# Tuning a nanobody against a Zitchvirus minor tail protein

The starting design is a nanobody that sits against a short strand and the neighbouring helices of a minor tail protein from Zitchvirus. Every structure and outcome described here comes from a model's prediction, and none from an experiment.

The target, which may be one domain of the full protein: MMTPVTADEIAAFRKAGRGSELWWHAEYGAVPVRDPLPVGAVYLMPWDRAWFDQWGGDWSAAADQINGLLLAQGLIDDPDEADEAERIEP

The starting nanobody: QVQLQESGGGLVQAGGSLKLSCTASGLILLFSQIGWFRQIARKKREFVASINNNTGSTNYLDSVKGRFIISRDDAKNTLYLQMNSLKPEDTAVYYCAATFSDGAILSAEDVLYWGQGTQVTVSS

Backbone model:
Amino acid sequence: MMTPVTADEIAAFRKAGRGSELWWHAEYGAVPVRDPLPVGAVYLMPWDRAWFDQWGGDWSAAADQINGLLLAQGLIDDPDEADEAERIEP
Amino acid sequence: QVQLQESGGGLVQAGGSLKLSCTASGLILLFSQIGWFRQIARKKREFVASINNNTGSTNYLDSVKGRFIISRDDAKNTLYLQMNSLKPEDTAVYYCAATFSDGAILSAEDVLYWGQGTQVTVSS
């Protein structure tokens, strides 16, 4: 099951604070972790204030950035994009 | 922990070409700015090229403009530097660099993560 990153997960990452790192799991989505690391998860990024500040609180836009990269790497499907529709049936 | 890894360095004759690669343990394209610096022994690291991932803008050191091309491949999570028409003065250790800081140009003092470096040697 592929689970895109959500705005709520970005907000949780922001709240988790410096020292946490964002990982992504196909079943559970994006998870901020300090220790232990999730089994089967993909490392995304460290917590960084400047990264959060660029979005001005628009966590949906932040999630879109990450999801665009996950899509480019084939880790999620984009059900709304025509270019990917030939592999996704309505 | 982000770790950056360069590859593609080596020995090449003047006029030749090399293509450097940089990969990362996390998503390298989430950084606000990524790029390349180079260092000749005992000198400060010198800016070579950068991409601002928010705007898509690229910047180059004047002496490499038209010869070096920075690029990225989102699917492979990789930053590249294509180096053409190489000259002996391009001899240096080349470092991949990344930051979440936004700005007009990538400044060495804003870099959060450096690679280990790859040696490029251009013989005459």

Residues are numbered sequentially along each chain, with no antibody numbering scheme. In CDR1, Leu27 forms a backbone-to-backbone hydrogen bond with the target's Leu44 and packs against its Leu44 and Leu69. Nearby, Leu30 lies among the target's Met45, Gln65, Ile66 and Leu69. In CDR3, Phe100 rests on the target's Met45, Pro46, Asp48 and Trp51. The nanobody's N-terminus meets the target's Glu21, Tyr43 and Pro46, while framework Asp74 touches the target's Leu69.

All substitutions are in the nanobody. Each variant is built on the current lead, the best design so far, and compared with it.

1. What happens with L30S/Y113F? The pair is predicted to be strongly deleterious, and the starting design stays. The model cannot place this variant reliably, so there are no new contacts to read. Serine is small and polar, a poor stand-in for a leucine that nestles among the target's Met45, Ile66 and Leu69. Phenylalanine keeps the CDR3 ring that lay on the target's Pro46. Ser30 looks the likelier cause, though the two are not separated.

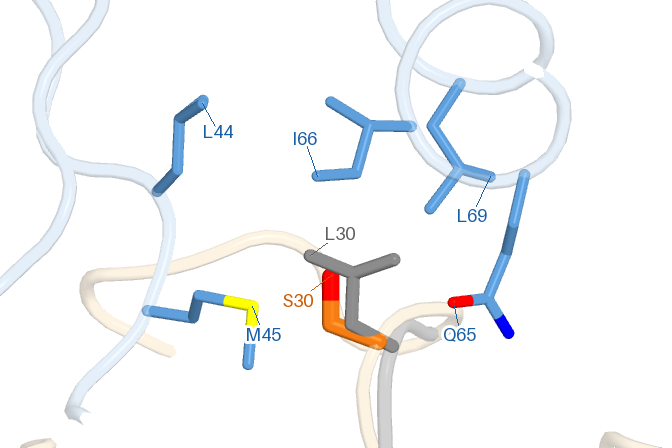
L30S near the target's Met45, Ile66 and Leu69, with the variant laid onto the earlier pose; in close-ups the old side chain is gray, the new one orange and the target blue. These views use one predicted model apiece and draw its polar contacts as dashes; the discussion ignores those that don't recur across predictions.

2. How does Y113I fare? It is predicted to be deleterious and is dropped. Tyr113 packs against the target's Pro46, whereas isoleucine finds no lasting contact. Aromatic rings stack well on proline, and a shorter, branched side chain may be unable to reach it.

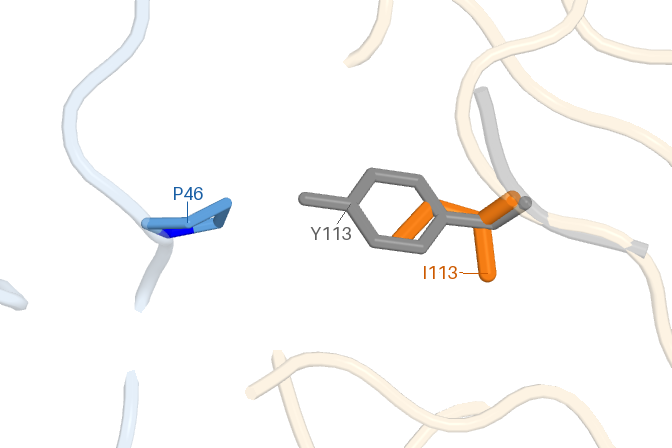
Y113I beside the target's Pro46.

3. What does L30K/F100Q do? The predicted effect is strongly deleterious, so neither substitution is kept. No dependable pose emerges. Lysine brings a charge to the greasy site around the target's Met45 and Ile66, and glutamine puts a polar amide where a ring met the target's Pro46 and Trp51. Either could plausibly unseat the nanobody.

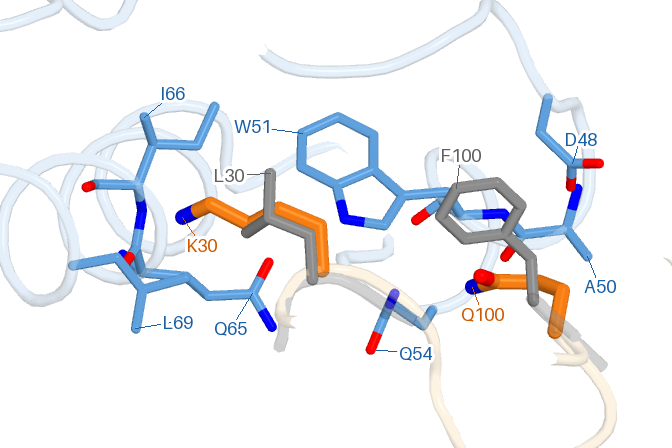
L30K/F100Q laid onto the earlier pose, with target residues including Trp51, Ile66 and Leu69.

4. How does L27W/L112Y compare? This variant is predicted to be deleterious, and the lead is unchanged. Trp27 keeps leucine's backbone bond and packing partners, and also reaches the target's Val42, Leu70, Gln73 and Leu75. In CDR3, Tyr112 only grazes the target's Asp48, as leucine did. The wider contact does not explain the decline, which could come from either substitution.

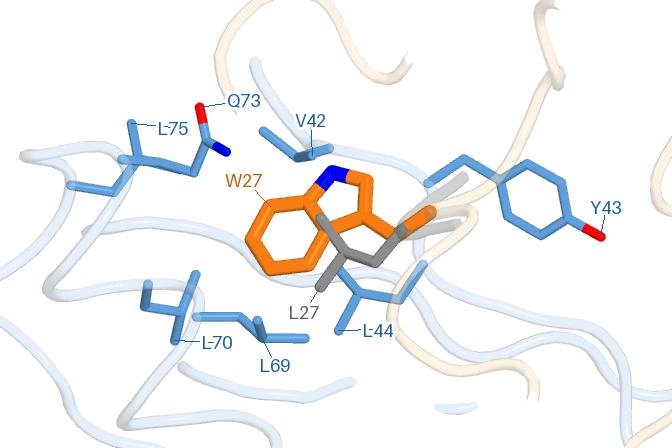
L27W among the target's Val42, Leu44, Leu69, Leu70, Gln73 and Leu75.

5. What comes of G26S? It is predicted to be beneficial and joins the lead. Gly26 in CDR1 merely brushes the target's Tyr43 and Leu44, while serine packs against Tyr43. A small side chain probably fills a gap by the ring, and it may also steady the loop just before Leu27 pairs with the target's strand.

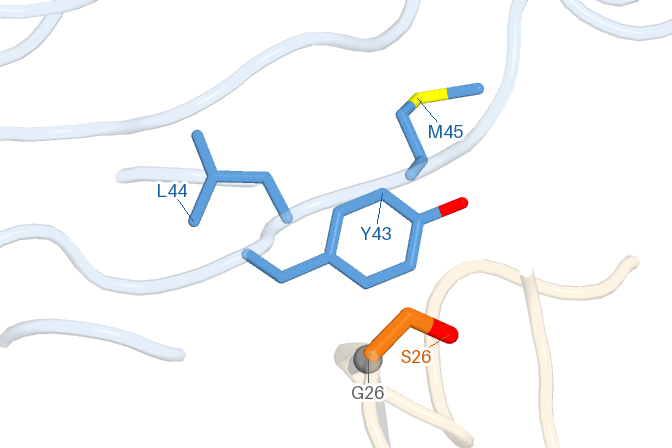
G26S alongside the target's Tyr43, Leu44 and Met45.

6. What is the effect of L112Y by itself? The prediction is deleterious, and Leu112 stays. Leucine scarcely reaches the target's Asp48, and tyrosine makes no consistent contact, so the interface offers little explanation. The result does suggest that Tyr112 could account for the decline in variant 4, leaving the merit of Trp27 open.

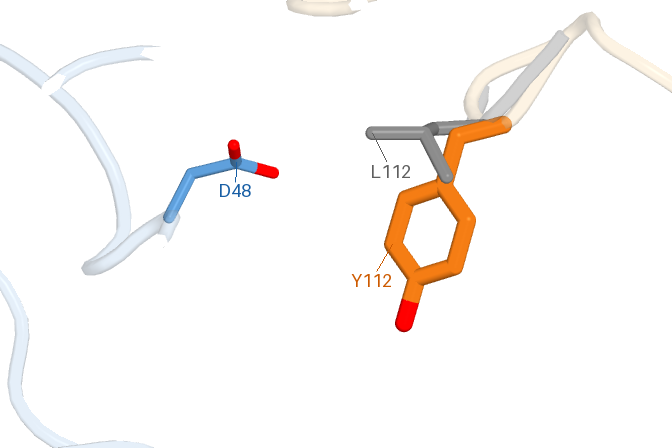
L112Y near the target's Asp48.

7. Where does N54R/L112A land? Together they are predicted to be beneficial, and both are carried forward. In CDR2, the nanobody's Asn54 hydrogen-bonds to the target's Gln54, and the longer arginine packs against that glutamine instead. Ala112 has no regular target contact, and Tyr113 slips from its packing on the target's Pro46, which is evidently not essential here. The gain might come from arginine's reach or from trimming bulk in CDR3, but neither can be credited alone.

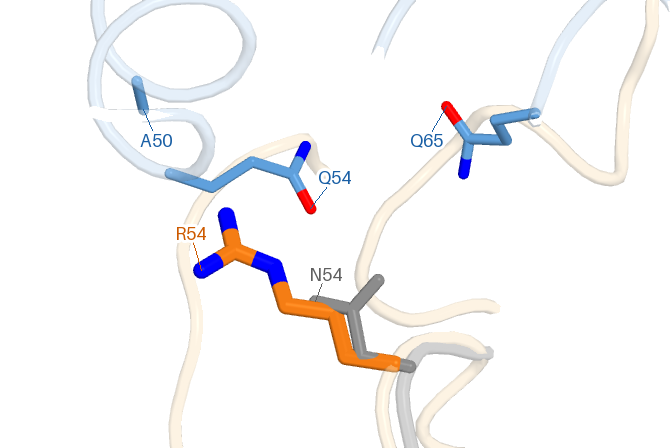
N54R with the target's Ala50, Gln54 and Gln65.

8. What follows from S26P/L30I? A strongly deleterious effect is predicted, and the current lead stands. Pro26 spreads beyond the target's Tyr43 to its Leu44 and Met45, but the nanobody's Leu27 loses both its backbone bond and its packing with Leu44. Ile30 holds on to the target's Met45 and Leu69 while giving up Gln65 and Ile66. Proline restricts the backbone and isoleucine branches close to it, so either may distort the fit of CDR1.

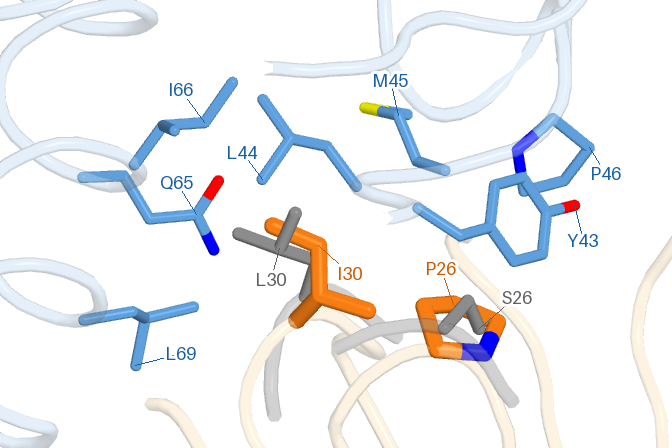
S26P/L30I against the target's Tyr43 to Pro46, Gln65, Ile66 and Leu69.

9. What about S26T/F100W? This combination is predicted to be strongly deleterious and is set aside. Trp100 touches the same target residues as phenylalanine. Thr26 still packs on the target's Tyr43 and adds a hydrogen bond to the backbone of its Leu44, but the bond from the nanobody's Leu27 to that backbone disappears. Leu30 also leaves the target's Met45. These shifts point toward a disturbed CDR1, although the larger ring might contribute.

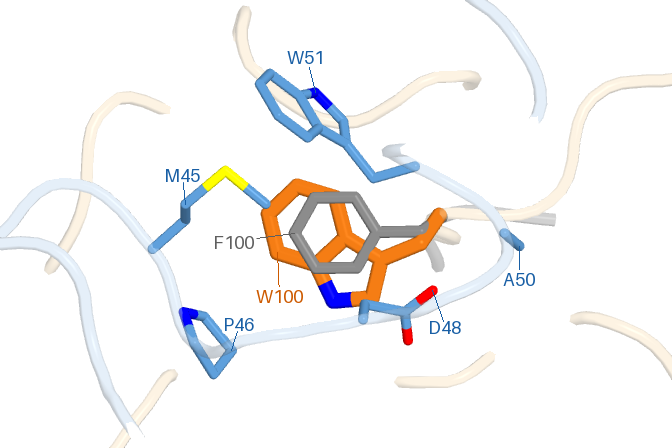
F100W by the target's Met45, Pro46, Asp48 and Trp51.

10. How does the design respond to L29G? The substitution is predicted to be beneficial and enters the lead. Leu29 in CDR1 packs on the target's Leu69, whereas glycine only skims Gln65 and Leu69. Meanwhile, the nanobody's Leu30 gains contact with the target's Leu44, and its Val2 lets go of the target's Tyr43. Removing a side chain may give the loop the room or flexibility to seat Leu30 better.

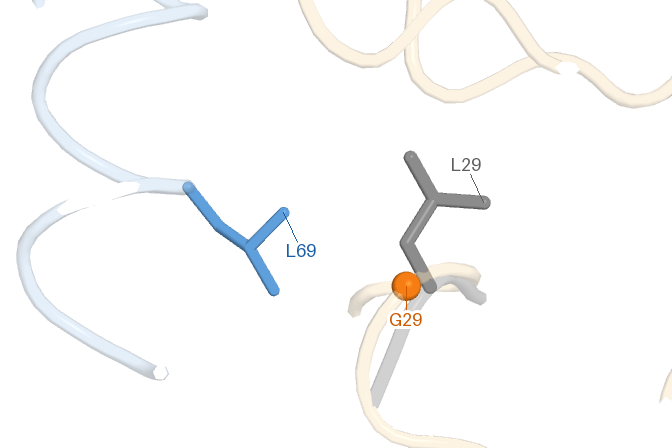
L29G next to the target's Leu69.

11. What does G29L/R54F bring? It is predicted to be strongly deleterious, so Gly29 and Arg54 remain. Leu29 returns to the target's Leu69, undoing the previous step. In the current lead, the nanobody's Arg54 packs on the target's Gln54 and donates a hydrogen bond to the backbone of its Ala50. Phenylalanine packs on the target's Gln54 and Trp55 but cannot make that bond. The reversal probably explains part of the drop, and losing arginine's polar tip may add to it.

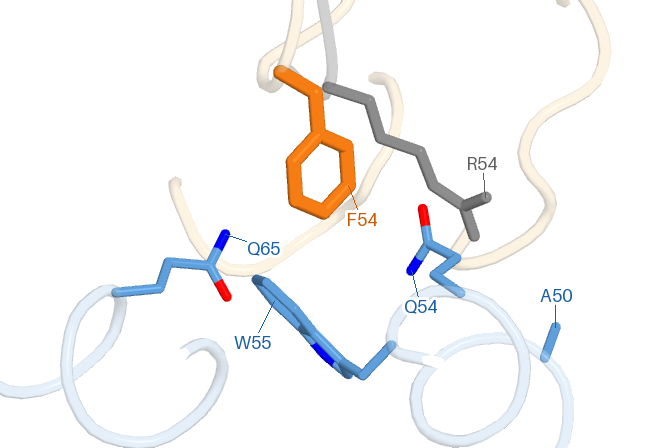
R54F near the target's Ala50, Gln54 and Trp55.

12. How does S26G/F100L turn out? The model predicts a strongly deleterious result, and neither is adopted. Gly26 surrenders serine's packing on the target's Tyr43, reversing the gain of variant 5. Leu100 meets the same target residues as phenylalanine, though a smaller side chain with no flat face may cover them less well. Both substitutions could be costing something.

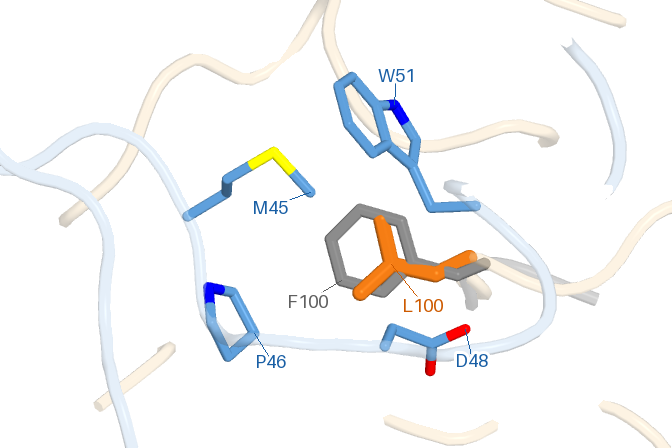
F100L with the target's Met45, Pro46, Asp48 and Trp51.

13. What happens under G29D/S101N? The pair is predicted to be strongly deleterious, and the lead holds. The nanobody adopts a different pose. Asp29 now grazes the target's Pro36, and Asn101 in CDR3 bonds to the backbone of the target's Lys15, where serine had lightly touched its Ala50. A charge beside the target's hydrophobic Leu69 may disfavor the original pose, though the asparagine could share the blame.

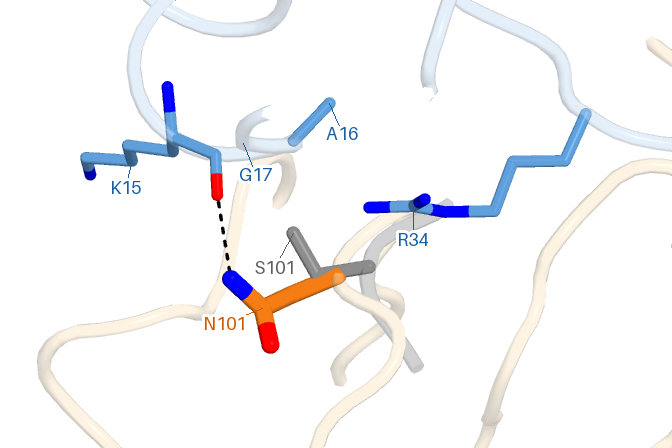
S101N near the target's Lys15, Ala16, Gly17 and Arg34, with the old binder laid onto the new pose.

14. What does L27E do? It is predicted to be strongly deleterious and goes no further. The model no longer settles on a credible complex. Leu27 lies against the target's Leu44 and Leu69, where a carboxylate would have to shed water with little in return. Glutamate could in principle make the same backbone bond, which suggests that the hydrophobic side chain matters in its own right.

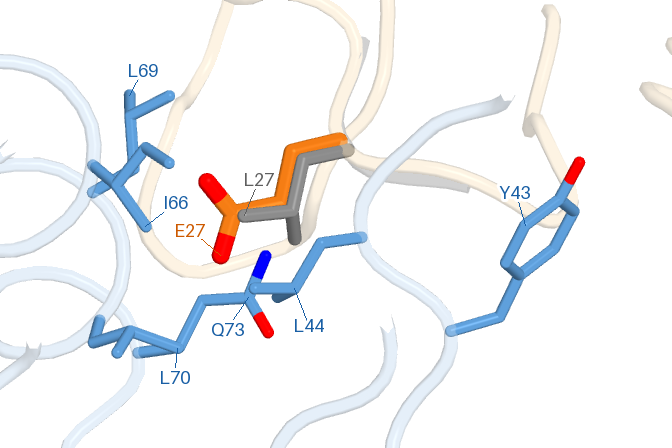
L27E laid onto the earlier pose, among target residues including Leu44, Ile66, Leu69 and Leu70.

15. And G29D/S32G? The prediction is strongly deleterious, leaving the current lead in place. There is no trustworthy pose to inspect. Ser32 in CDR1 only lightly touches the target's Gln54, but glycine there could loosen the loop. Both variants carrying Asp29 fail to hold the original pose, which casts suspicion on the aspartate without isolating it.

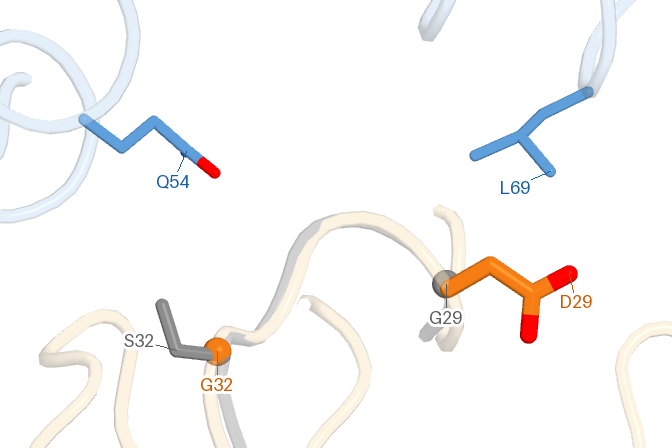
G29D/S32G with the target's Gln54 and Leu69.

16. How does S101D compare? It is predicted to be neutral, and Ser101 is retained. Serine just brushes the target's Ala50, while aspartate sits near the like charge of the target's Asp48. The nanobody's Arg54 also moves its hydrogen bond from the target's Ala50 backbone to its Gln54. Water at this edge of the interface may soften the repulsion, and the arginine seems able to use either partner.

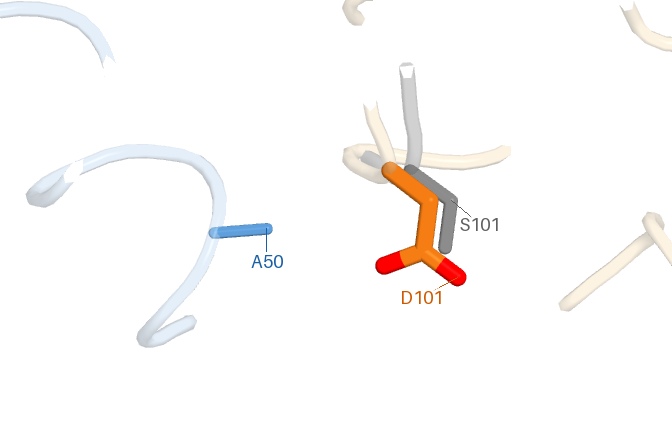
S101D beside the target's Ala50.

17. What comes of G29Q/Y113W? These are predicted to be strongly deleterious together, and both are discarded. Gln29 packs on the target's Leu69, while the nanobody's Asp74 loses its contact with that residue. Trp113 packs on the target's Pro46, which tyrosine now hardly reaches. Crowding at position 29 would fit the earlier preference for glycine over leucine, but the tryptophan's share is unknown.

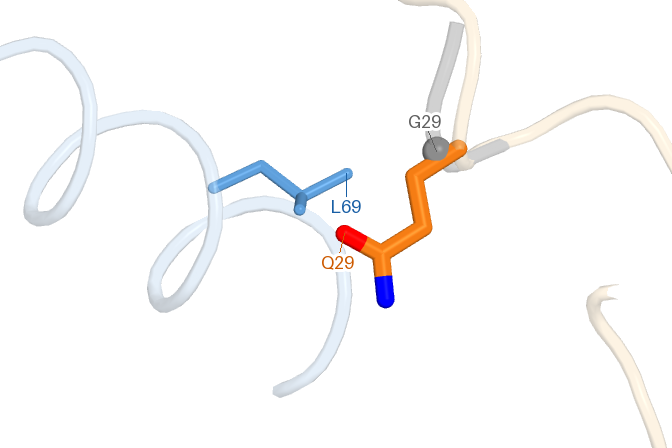
G29Q against the target's Leu69.

18. What does F100L do alone? A deleterious effect is predicted, so Phe100 stays. Leucine keeps the target's Pro46, Asp48 and Trp51 but here falls short of Met45. It did reach Met45 in variant 12, so the broader lesson is probably that an aromatic face suits this patch better. The decline is milder than in that variant, consistent with an added cost there from losing Ser26.

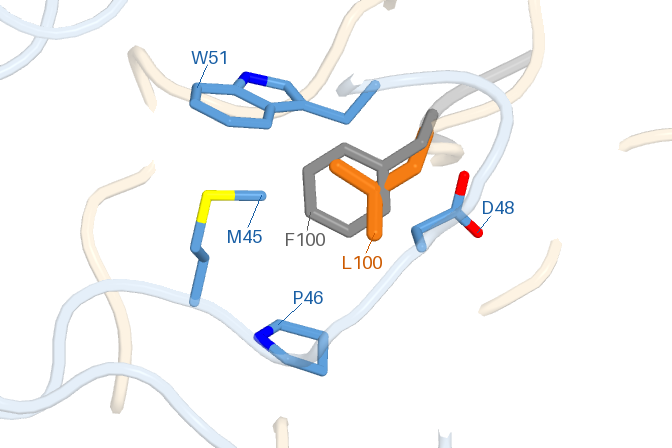
F100L at the patch formed by the target's Met45, Pro46, Asp48 and Trp51.

19. How does S26T fare alone? It is predicted to be strongly deleterious and is not kept. Like serine, threonine packs on the target's Tyr43. As in variant 9, it also bonds to the backbone of the target's Leu44 while the nanobody's Leu27 loses its own bond there. New hydrogen bonds to the target's Gln54 and Gln65 do not compensate. The extra methyl group may nudge the loop out of its pairing with the strand. Thr26 could therefore explain variant 9 by itself, leaving Trp100 unjudged.

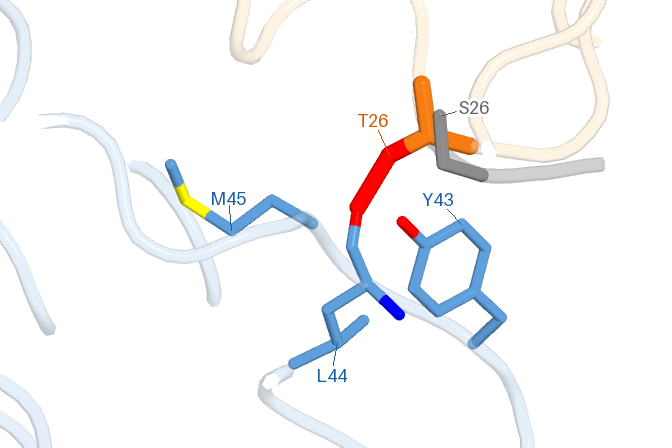
S26T alongside the target's Tyr43, Leu44 and Met45.

The best design overall is variant 10, which carries G26S/L29G/N54R/L112A. It is predicted to be a large improvement on the start, and its interface is modelled with confidence.

Its sequence: QVQLQESGGGLVQAGGSLKLSCTASSLIGLFSQIGWFRQIARKKREFVASINNRTGSTNYLDSVKGRFIISRDDAKNTLYLQMNSLKPEDTAVYYCAATFSDGAILSAEDVAYWGQGTQVTVSS

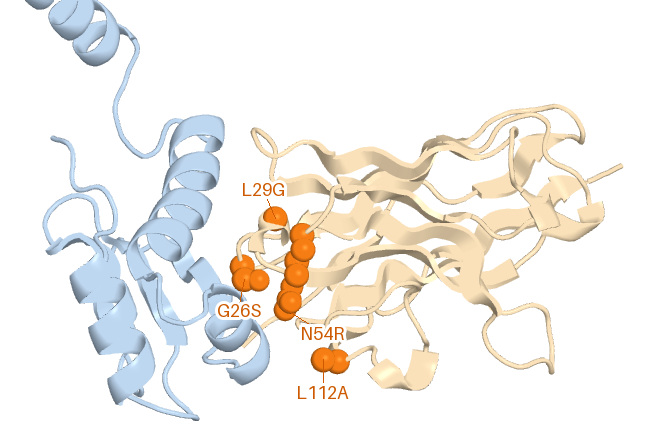
The final complex, with the target pale blue, the nanobody pale orange and the side chains that differ from the start as orange spheres.

For this target, the predictions favor a nanobody anchored by three hydrophobic side chains. Leu27 packs on the target's Leu44 and Leu69 and pairs with the Leu44 backbone. Leu30 sits between the target's strand and the helix bearing Ile66 and Leu69. Phe100 covers the target's Pro46 and Trp51, where it outperforms leucine. Variants that put polar or charged residues at these positions all lose a reliable pose, although only position 27 is tested that way alone.

Around the anchors, the predictions favor small residues in CDR1: serine at 26 against the target's Tyr43, and glycine at 29. Arginine at 54, by the target's Ala50 and Gln54, and alanine at 112 are favored as a pair, while position 101 tolerates aspartate. They disfavor threonine at 26, tyrosine at 112, isoleucine at 113 and, less certainly, charge or bulk at 29. Extra contacts are a poor guide here: every variant modelled as touching more of the strand while breaking the Leu27 backbone bond is predicted to be much worse.